User: The target is a sensory transduction regulator from Nocardiaceae: MSDAAQTLLARTEAALAPLGAVERADDGSLRFEYSGALCSVSAMTLTDGLDVLALTCVLAWDVPASDAVPQRIATLNADIQFGTVLAVDRGETVDVILRYTFPAGGLDDTALTTMVLLVLSATADARETLA

The starting design is a 78-residue minibinder: SMKKFLEEAYEQWKEFMKYVKDLKRSGEAESNEEFLDAVEEYIEEQEEEYEEDPEDSGFSETVLQMAKAWLKYQRALQ

Predicted complex (target, then binder):
């Protein structure tokens, strides 16, 4: 992980701190829970001056595989403003995740916090819709 | 309040993304580069409006930062 990505991740950890406990995983990612969703954040530098955050939030676990799942995911993706909803195929079941990669290194702390909170709000909304 | 601030930022971001989607669907740009140049021009116009009257602009400084970051990301992808 680059120095710029480490700095961005530390800024993100600070932005998340008011929401609750945030753990640093062995792979360097941030792990936390938001509105019942298990979430992970990592940072990377794609090219000089472009540092991005990648959020992955679990919307549902162990959903029985069925034809209804892709239709529900397509409905969510039609209205979503942040990220993409995906199914992770596990055979008899699927996990449904929201994933969003967005540029964050050039944002001041207010804009960084805003972006993160909007993505988490989208996660909470998507979980409610799936329920 | 933070809730009101986030709601306004969300609505302004939706407005930005609607403009971007409408511009792409219009077919006016002949290339992705021309499309992104048109988006940049739009952002610059909105920055000028903000500088002239921050209280009455369509986008906050925060959302303008988000839009500029989005554009930089899109240019890196092409």
């Amino acid at each position: 992980m680059s120095d710029a990505a480490q700095t961005l991740l530390a800024r993100t950890e600070a932005a998340l701190a008011p929401l609750g406990a945030v753990e640093r995983a062995d792979d360097g990612s941030l792990r936390f829970e938001y509105s019942g969703a298990l979430c992970s954040v990592s940072a990377m530098t794609l090219t000089d001056g472009l540092d991005v955050l990648a959020l992955t939030c679990v919307l549902a676990w162990d959903v029985p595989a069925s034809d209804a799942v892709p239709q529900r995911i397509a409905t969510l993706n039609a209205d979503i403003q942040f990220g993409t909803v995906l199914a992770v195929d596990r055979g008899e079941t699927v996990d449904v995740i929201l994933r969003y990669t967005f540029p964050a290194g050039g944002l001041d702390d207010t804009a960084l916090t805003t972006m993160v909170l909007l993505v988490l709000s989208a996660t909470a909304d998507a979980r409610e819709t799936l329920a | 309040s933070m809730k009101k601030f986030l709601e306004e930022a969300y609505e302004q971001w939706k407005e930005f993304m609607k403009y971007v989607k409408d511009l792409k669907r219009s077919g006016e740009a002949e290339s992705n580069e021309e499309f992104l140049d048109a988006v940049e021009e739009y952002i610059e116009e909105q920055e000028e409006e903000y500088e002239e009257d921050p209280e009455d602009s369509g986008f906050s400084e925060t959302v303008l930062q988000m839009a500029k970051a989005w554009l930089k990301y899109q240019r890196a992808l092409q």

Where do they meet?

Model: Binder helix 1 lies against the target's Gln81–Phe82 loop and the helix bearing Thr114, Leu117 and Leu118. Binder helix 3 runs past target Met115 and Asp108 toward strand residues Pro103, Leu46 and Leu50. All structures and binding effects here are computed, not measured.

User: What does Lys72Asp do, in helix 3?

Model: Predicted affinity holds steady. Lysine hydrogen-bonds to the target's Gly49 backbone and rests on Leu50, while aspartate only grazes Leu50. Those contacts seem dispensable, and the starting design remains the baseline.

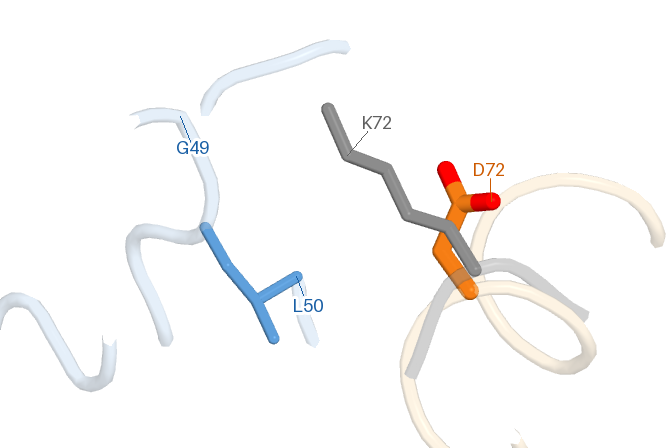
Lys72Asp near target Gly49 and Leu50, with the old side chain gray, the new one orange and target residues blue. The close-ups each come from a single predicted structure, whose polar contacts are dashed; some don't hold up in repeat predictions, and the text doesn't count them.

User: And Phe5Tyr/Ala69Met, one swap in each helix?

Model: This variant is predicted to bind far worse. Tyr5 adds a hydrogen bond to target Thr114, and Met69 reaches beyond target Pro103 to Gly106 and Leu107. These gains don't explain the drop, and neither swap can be singled out.

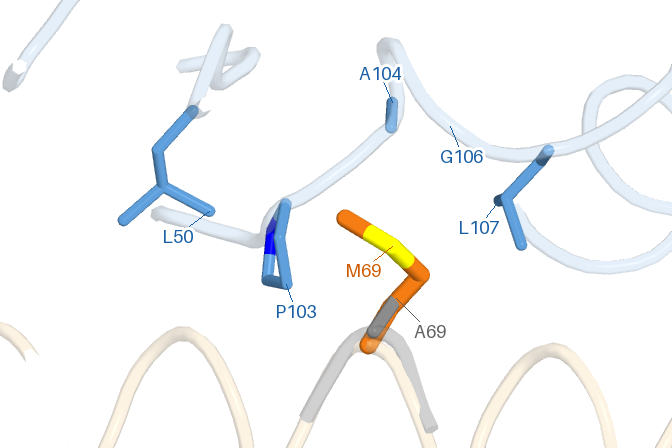
Ala69Met beside target Pro103, Gly106 and Leu107.

User: How about Met17Lys/Trp70His?

Model: Predicted affinity rises, making this the baseline. Met17 hardly reaches target Gln81, whereas lysine's amino group hydrogen-bonds to its backbone. His70, like the tryptophan, only brushes target Pro103. The new bond is a plausible cause, though the swaps come together.

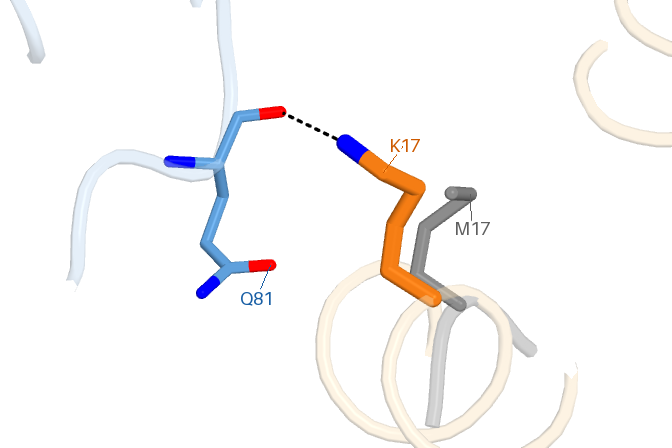
Met17Lys beside target Gln81.

User: What happens with Tyr10Ile?

Model: It is predicted to bind worse. Tyrosine lies against target Gln81 and Phe82, while isoleucine touches Leu118 instead, and binder Leu6 loses target Thr114. Despite gains elsewhere, the shorter side chain apparently cannot replace a ring against that loop.

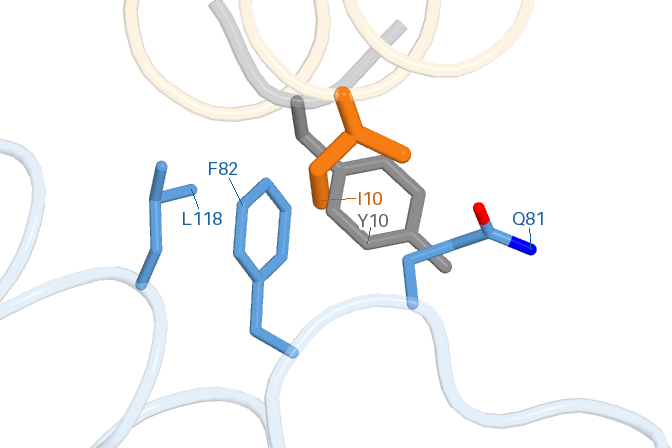
Tyr10Ile among target Gln81, Phe82 and Leu118.

User: And Phe5Leu?

Model: Predicted binding is about the same, so Phe5 stays. Leucine gives up the ring's contact with target Thr114, while binder Met2 picks up target Leu117. The ring looks nonessential.

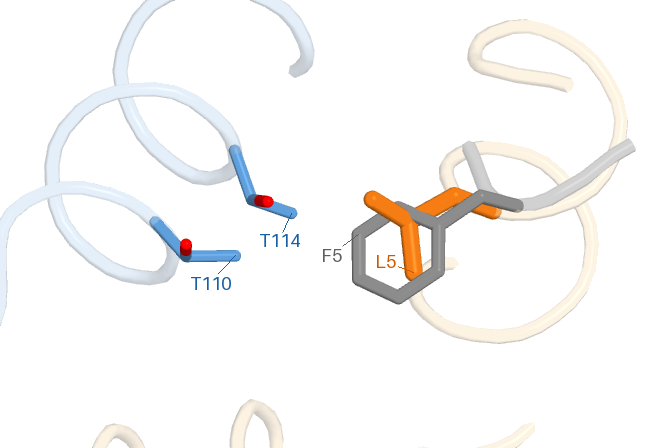
Phe5Leu near target Thr110 and Thr114.

User: What about reverting with Lys17Met?

Model: Predicted affinity falls. Methionine cannot make the hydrogen bond to the target's Gln81 backbone, and binder Met66 loses target Phe82. Since His70 is still present, this supports a contribution from Lys17 itself, which is kept.

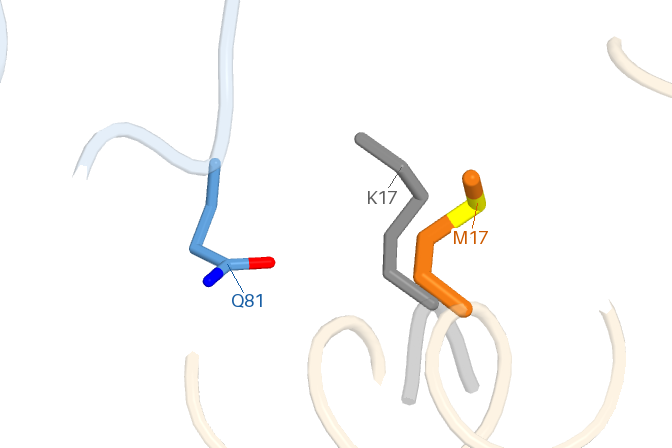
Lys17Met next to target Gln81.

User: How does Tyr73Trp fare?

Model: The variant is predicted to bind better and becomes the baseline. Tryptophan keeps tyrosine's contacts with target Leu46, Val52 and Pro103 and adds Thr101, although binder Ala69 slips off Pro103. The broader ring probably covers this largely nonpolar strand surface more fully.

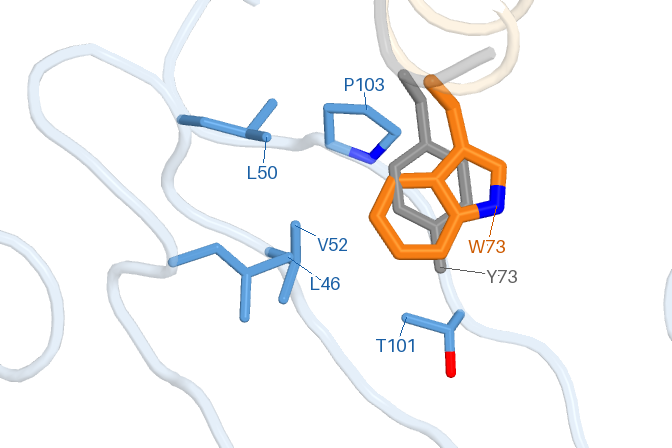
Tyr73Trp against target Leu46, Val52, Thr101 and Pro103.

User: And Leu6Tyr?

Model: There is no clear change in predicted affinity, so Leu6 stays. Leucine touches target Thr114, Leu117 and Leu118, and tyrosine retains Thr114 and Leu117. A ring seems tolerated on this hydrophobic patch without being an advantage.

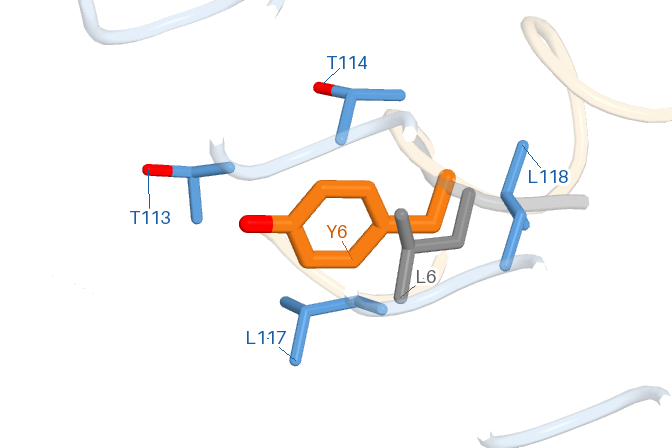
Leu6Tyr beside target Thr114, Leu117 and Leu118.

User: What about Leu6Arg/Lys17Arg?

Model: Predicted affinity drops sharply. Arg17 hydrogen-bonds to the backbone and side chain of target Gln81, which lysine only grazes in this baseline. Arg6, however, keeps target Leu117 but loses Thr114 and Leu118. A charge on that greasy patch is the likelier problem, though it isn't tested alone.

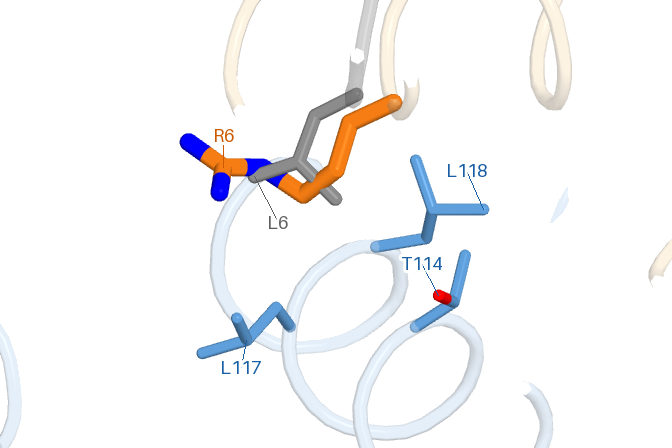
Leu6Arg near target Thr114, Leu117 and Leu118.

User: What does Phe5Met/Ala9Val do?

Model: The pair is predicted to bind better and is carried forward as the baseline. Met5 largely withdraws from target Thr110 and Thr114, while Val9 settles against Thr114 and Leu118, which alanine scarcely reaches. The backbones of binder Tyr10 and Lys14 also gain hydrogen bonds to target Gln81, as binder Trp13 loses one. Valine may fill a gap, but the credit belongs to the pair.

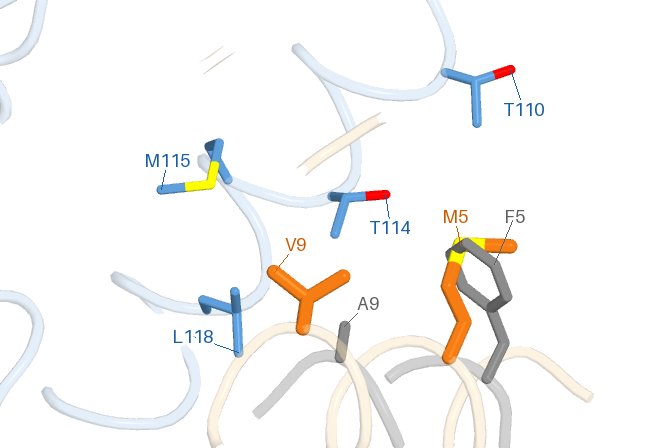
Phe5Met and Ala9Val facing target Thr110, Thr114 and Leu118.

User: And Gln65Asn?

Model: It is predicted to bind much worse. Glutamine hydrogen-bonds to both the backbone and side chain of target Asp108. With asparagine, the binder cannot be placed reliably, so its contacts are unknown. An amide one carbon shorter may simply not reach.

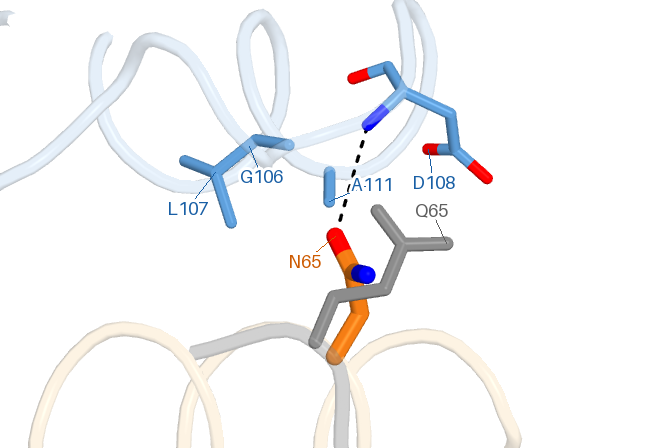
Gln65Asn near target Asp108 and Ala111.

User: How about Val9Asp/Tyr10Asn?

Model: Predicted affinity falls. Asp9 loses valine's snug fit against target Thr114 and Leu118. Asn10 still touches target Gln81 and Phe82, but loses Leu118 and the backbone hydrogen bond to Gln81. Small polar groups probably suit this nonpolar surface poorly, though either swap could be responsible.

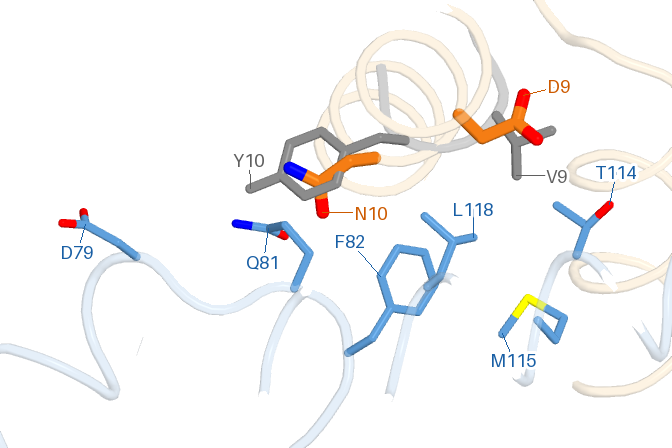
Val9Asp and Tyr10Asn among target Gln81, Phe82, Thr114 and Leu118.

User: What happens with Ala69Glu?

Model: Predicted binding stays level, and Ala69 is retained. Glutamate keeps target Pro103, reaches Gly106 and Leu107, and hydrogen-bonds to the Gly105 and Gly106 backbone. Meanwhile binder Met66 trades target Phe102 and Leu107 for Phe82, so gains and losses may cancel.

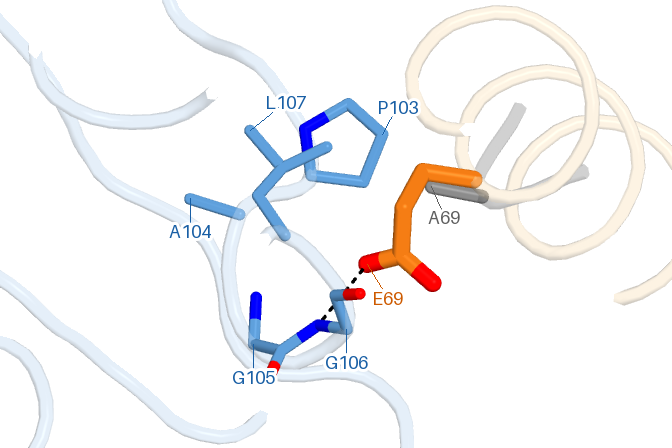
Ala69Glu beside target Pro103, Gly105, Gly106 and Leu107.

User: And Lys17Met on this baseline?

Model: Here it is predicted to bind far worse. Lysine lies against target Gln81 and hydrogen-bonds to it, while methionine makes no lasting target contact. Binder Val9 also loses target Leu118, and binder Met66 shifts off target Phe102 and Leu107. Lys17 may help seat the wider interface.

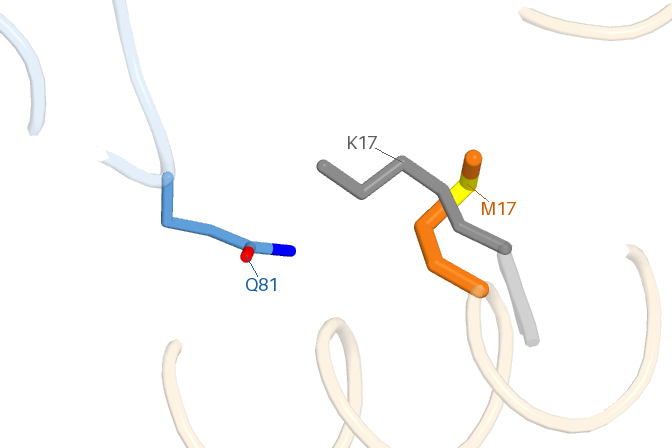
Lys17Met near target Gln81.

User: What about Leu6Gln/Lys14Asn?

Model: Predicted affinity falls steeply. Gln6 keeps target Leu118 but loses Thr114 and Leu117, and Asn14 loses the hydrogen bond from its backbone to target Gln81. This fits a preference for hydrophobic bulk at position 6, but the swaps aren't separated.

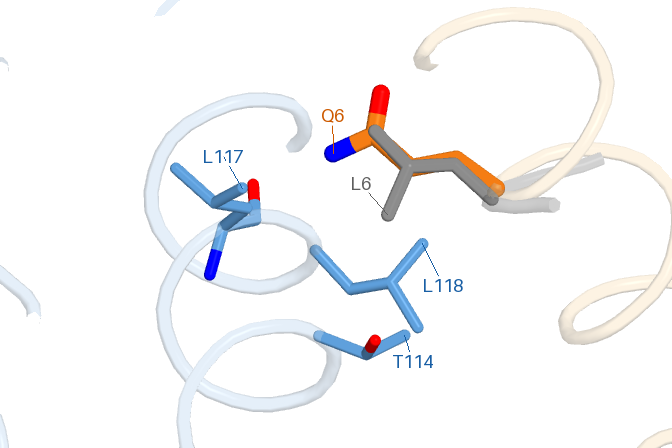
Leu6Gln facing target Thr114, Leu117 and Leu118.

User: And Gln65Ala?

Model: The predicted loss of affinity is large, and no trustworthy binding arrangement emerges. Alanine's methyl group cannot make glutamine's hydrogen bonds to target Asp108. Together with the asparagine result, this suggests that both reach and hydrogen bonding matter.

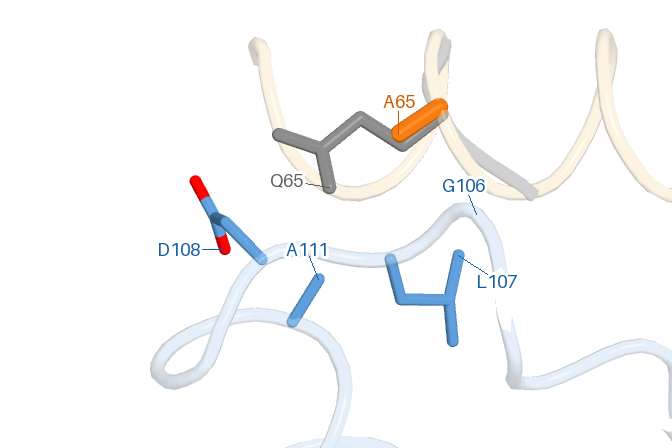
Gln65Ala laid onto the earlier design's pose, near target Asp108 and Ala111.

User: How does Met2Ile/Val9Ala fare?

Model: It is predicted to bind worse. Ile2 pulls back from target Leu117, Ala9 from target Thr114 and Leu118, and binder Lys17 loses target Gln81. Looser packing along helix 1 is a reasonable explanation, without isolating either swap.

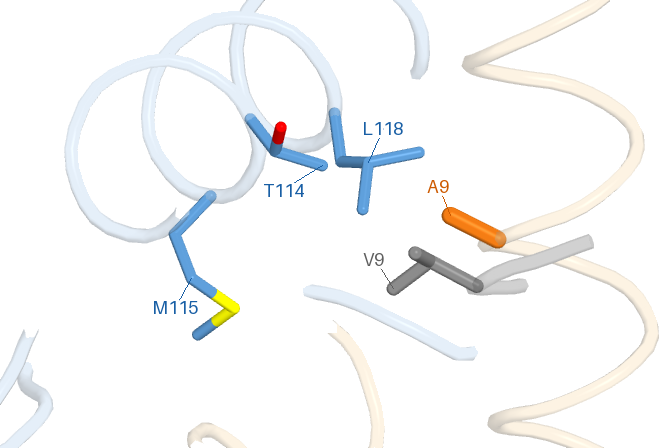
Val9Ala opposite target Thr114, Met115 and Leu118.

User: Which design comes out best overall?

Model: The one carrying Phe5Met/Ala9Val/Met17Lys/Trp70His/Tyr73Trp. It is predicted to bind far better than the start, with a confidently modelled interface.

Its sequence is: SMKKMLEEVYEQWKEFKKYVKDLKRSGEAESNEEFLDAVEEYIEEQEEEYEEDPEDSGFSETVLQMAKAHLKWQRALQ

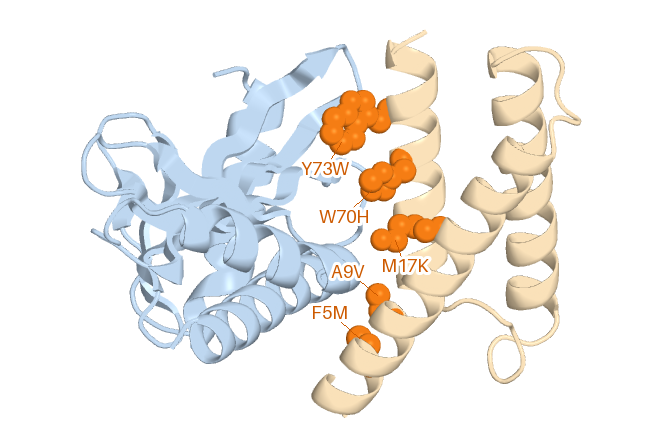
The final complex, with the target pale blue, the binder pale orange and side chains that differ from the start as orange spheres.

User: So what does this target want from a binder?

Model: On binder helix 3, the predictions favor glutamine at 65, hydrogen-bonded to target Asp108, and tryptophan at 73, spread over the strand surface around target Leu46 and Pro103. On helix 1, they favor lysine at 17 for target Gln81, tyrosine at 10 against the Gln81–Phe82 loop, and hydrophobic side chains such as Leu6 and Val9 against the target's Thr114–Leu118 patch, though valine's support comes only from paired swaps. Binder Trp13 and Met66 also sit in the interface but are never varied.

The predictions argue against shortening Gln65, putting methionine at 17 or isoleucine at 10 and, less certainly, placing charged or small polar groups at 6 and 9. Positions 5, 69 and 72 each tolerate a single swap, but Tyr5 with Met69 is disfavored, and extra contacts alone do not ensure higher predicted affinity.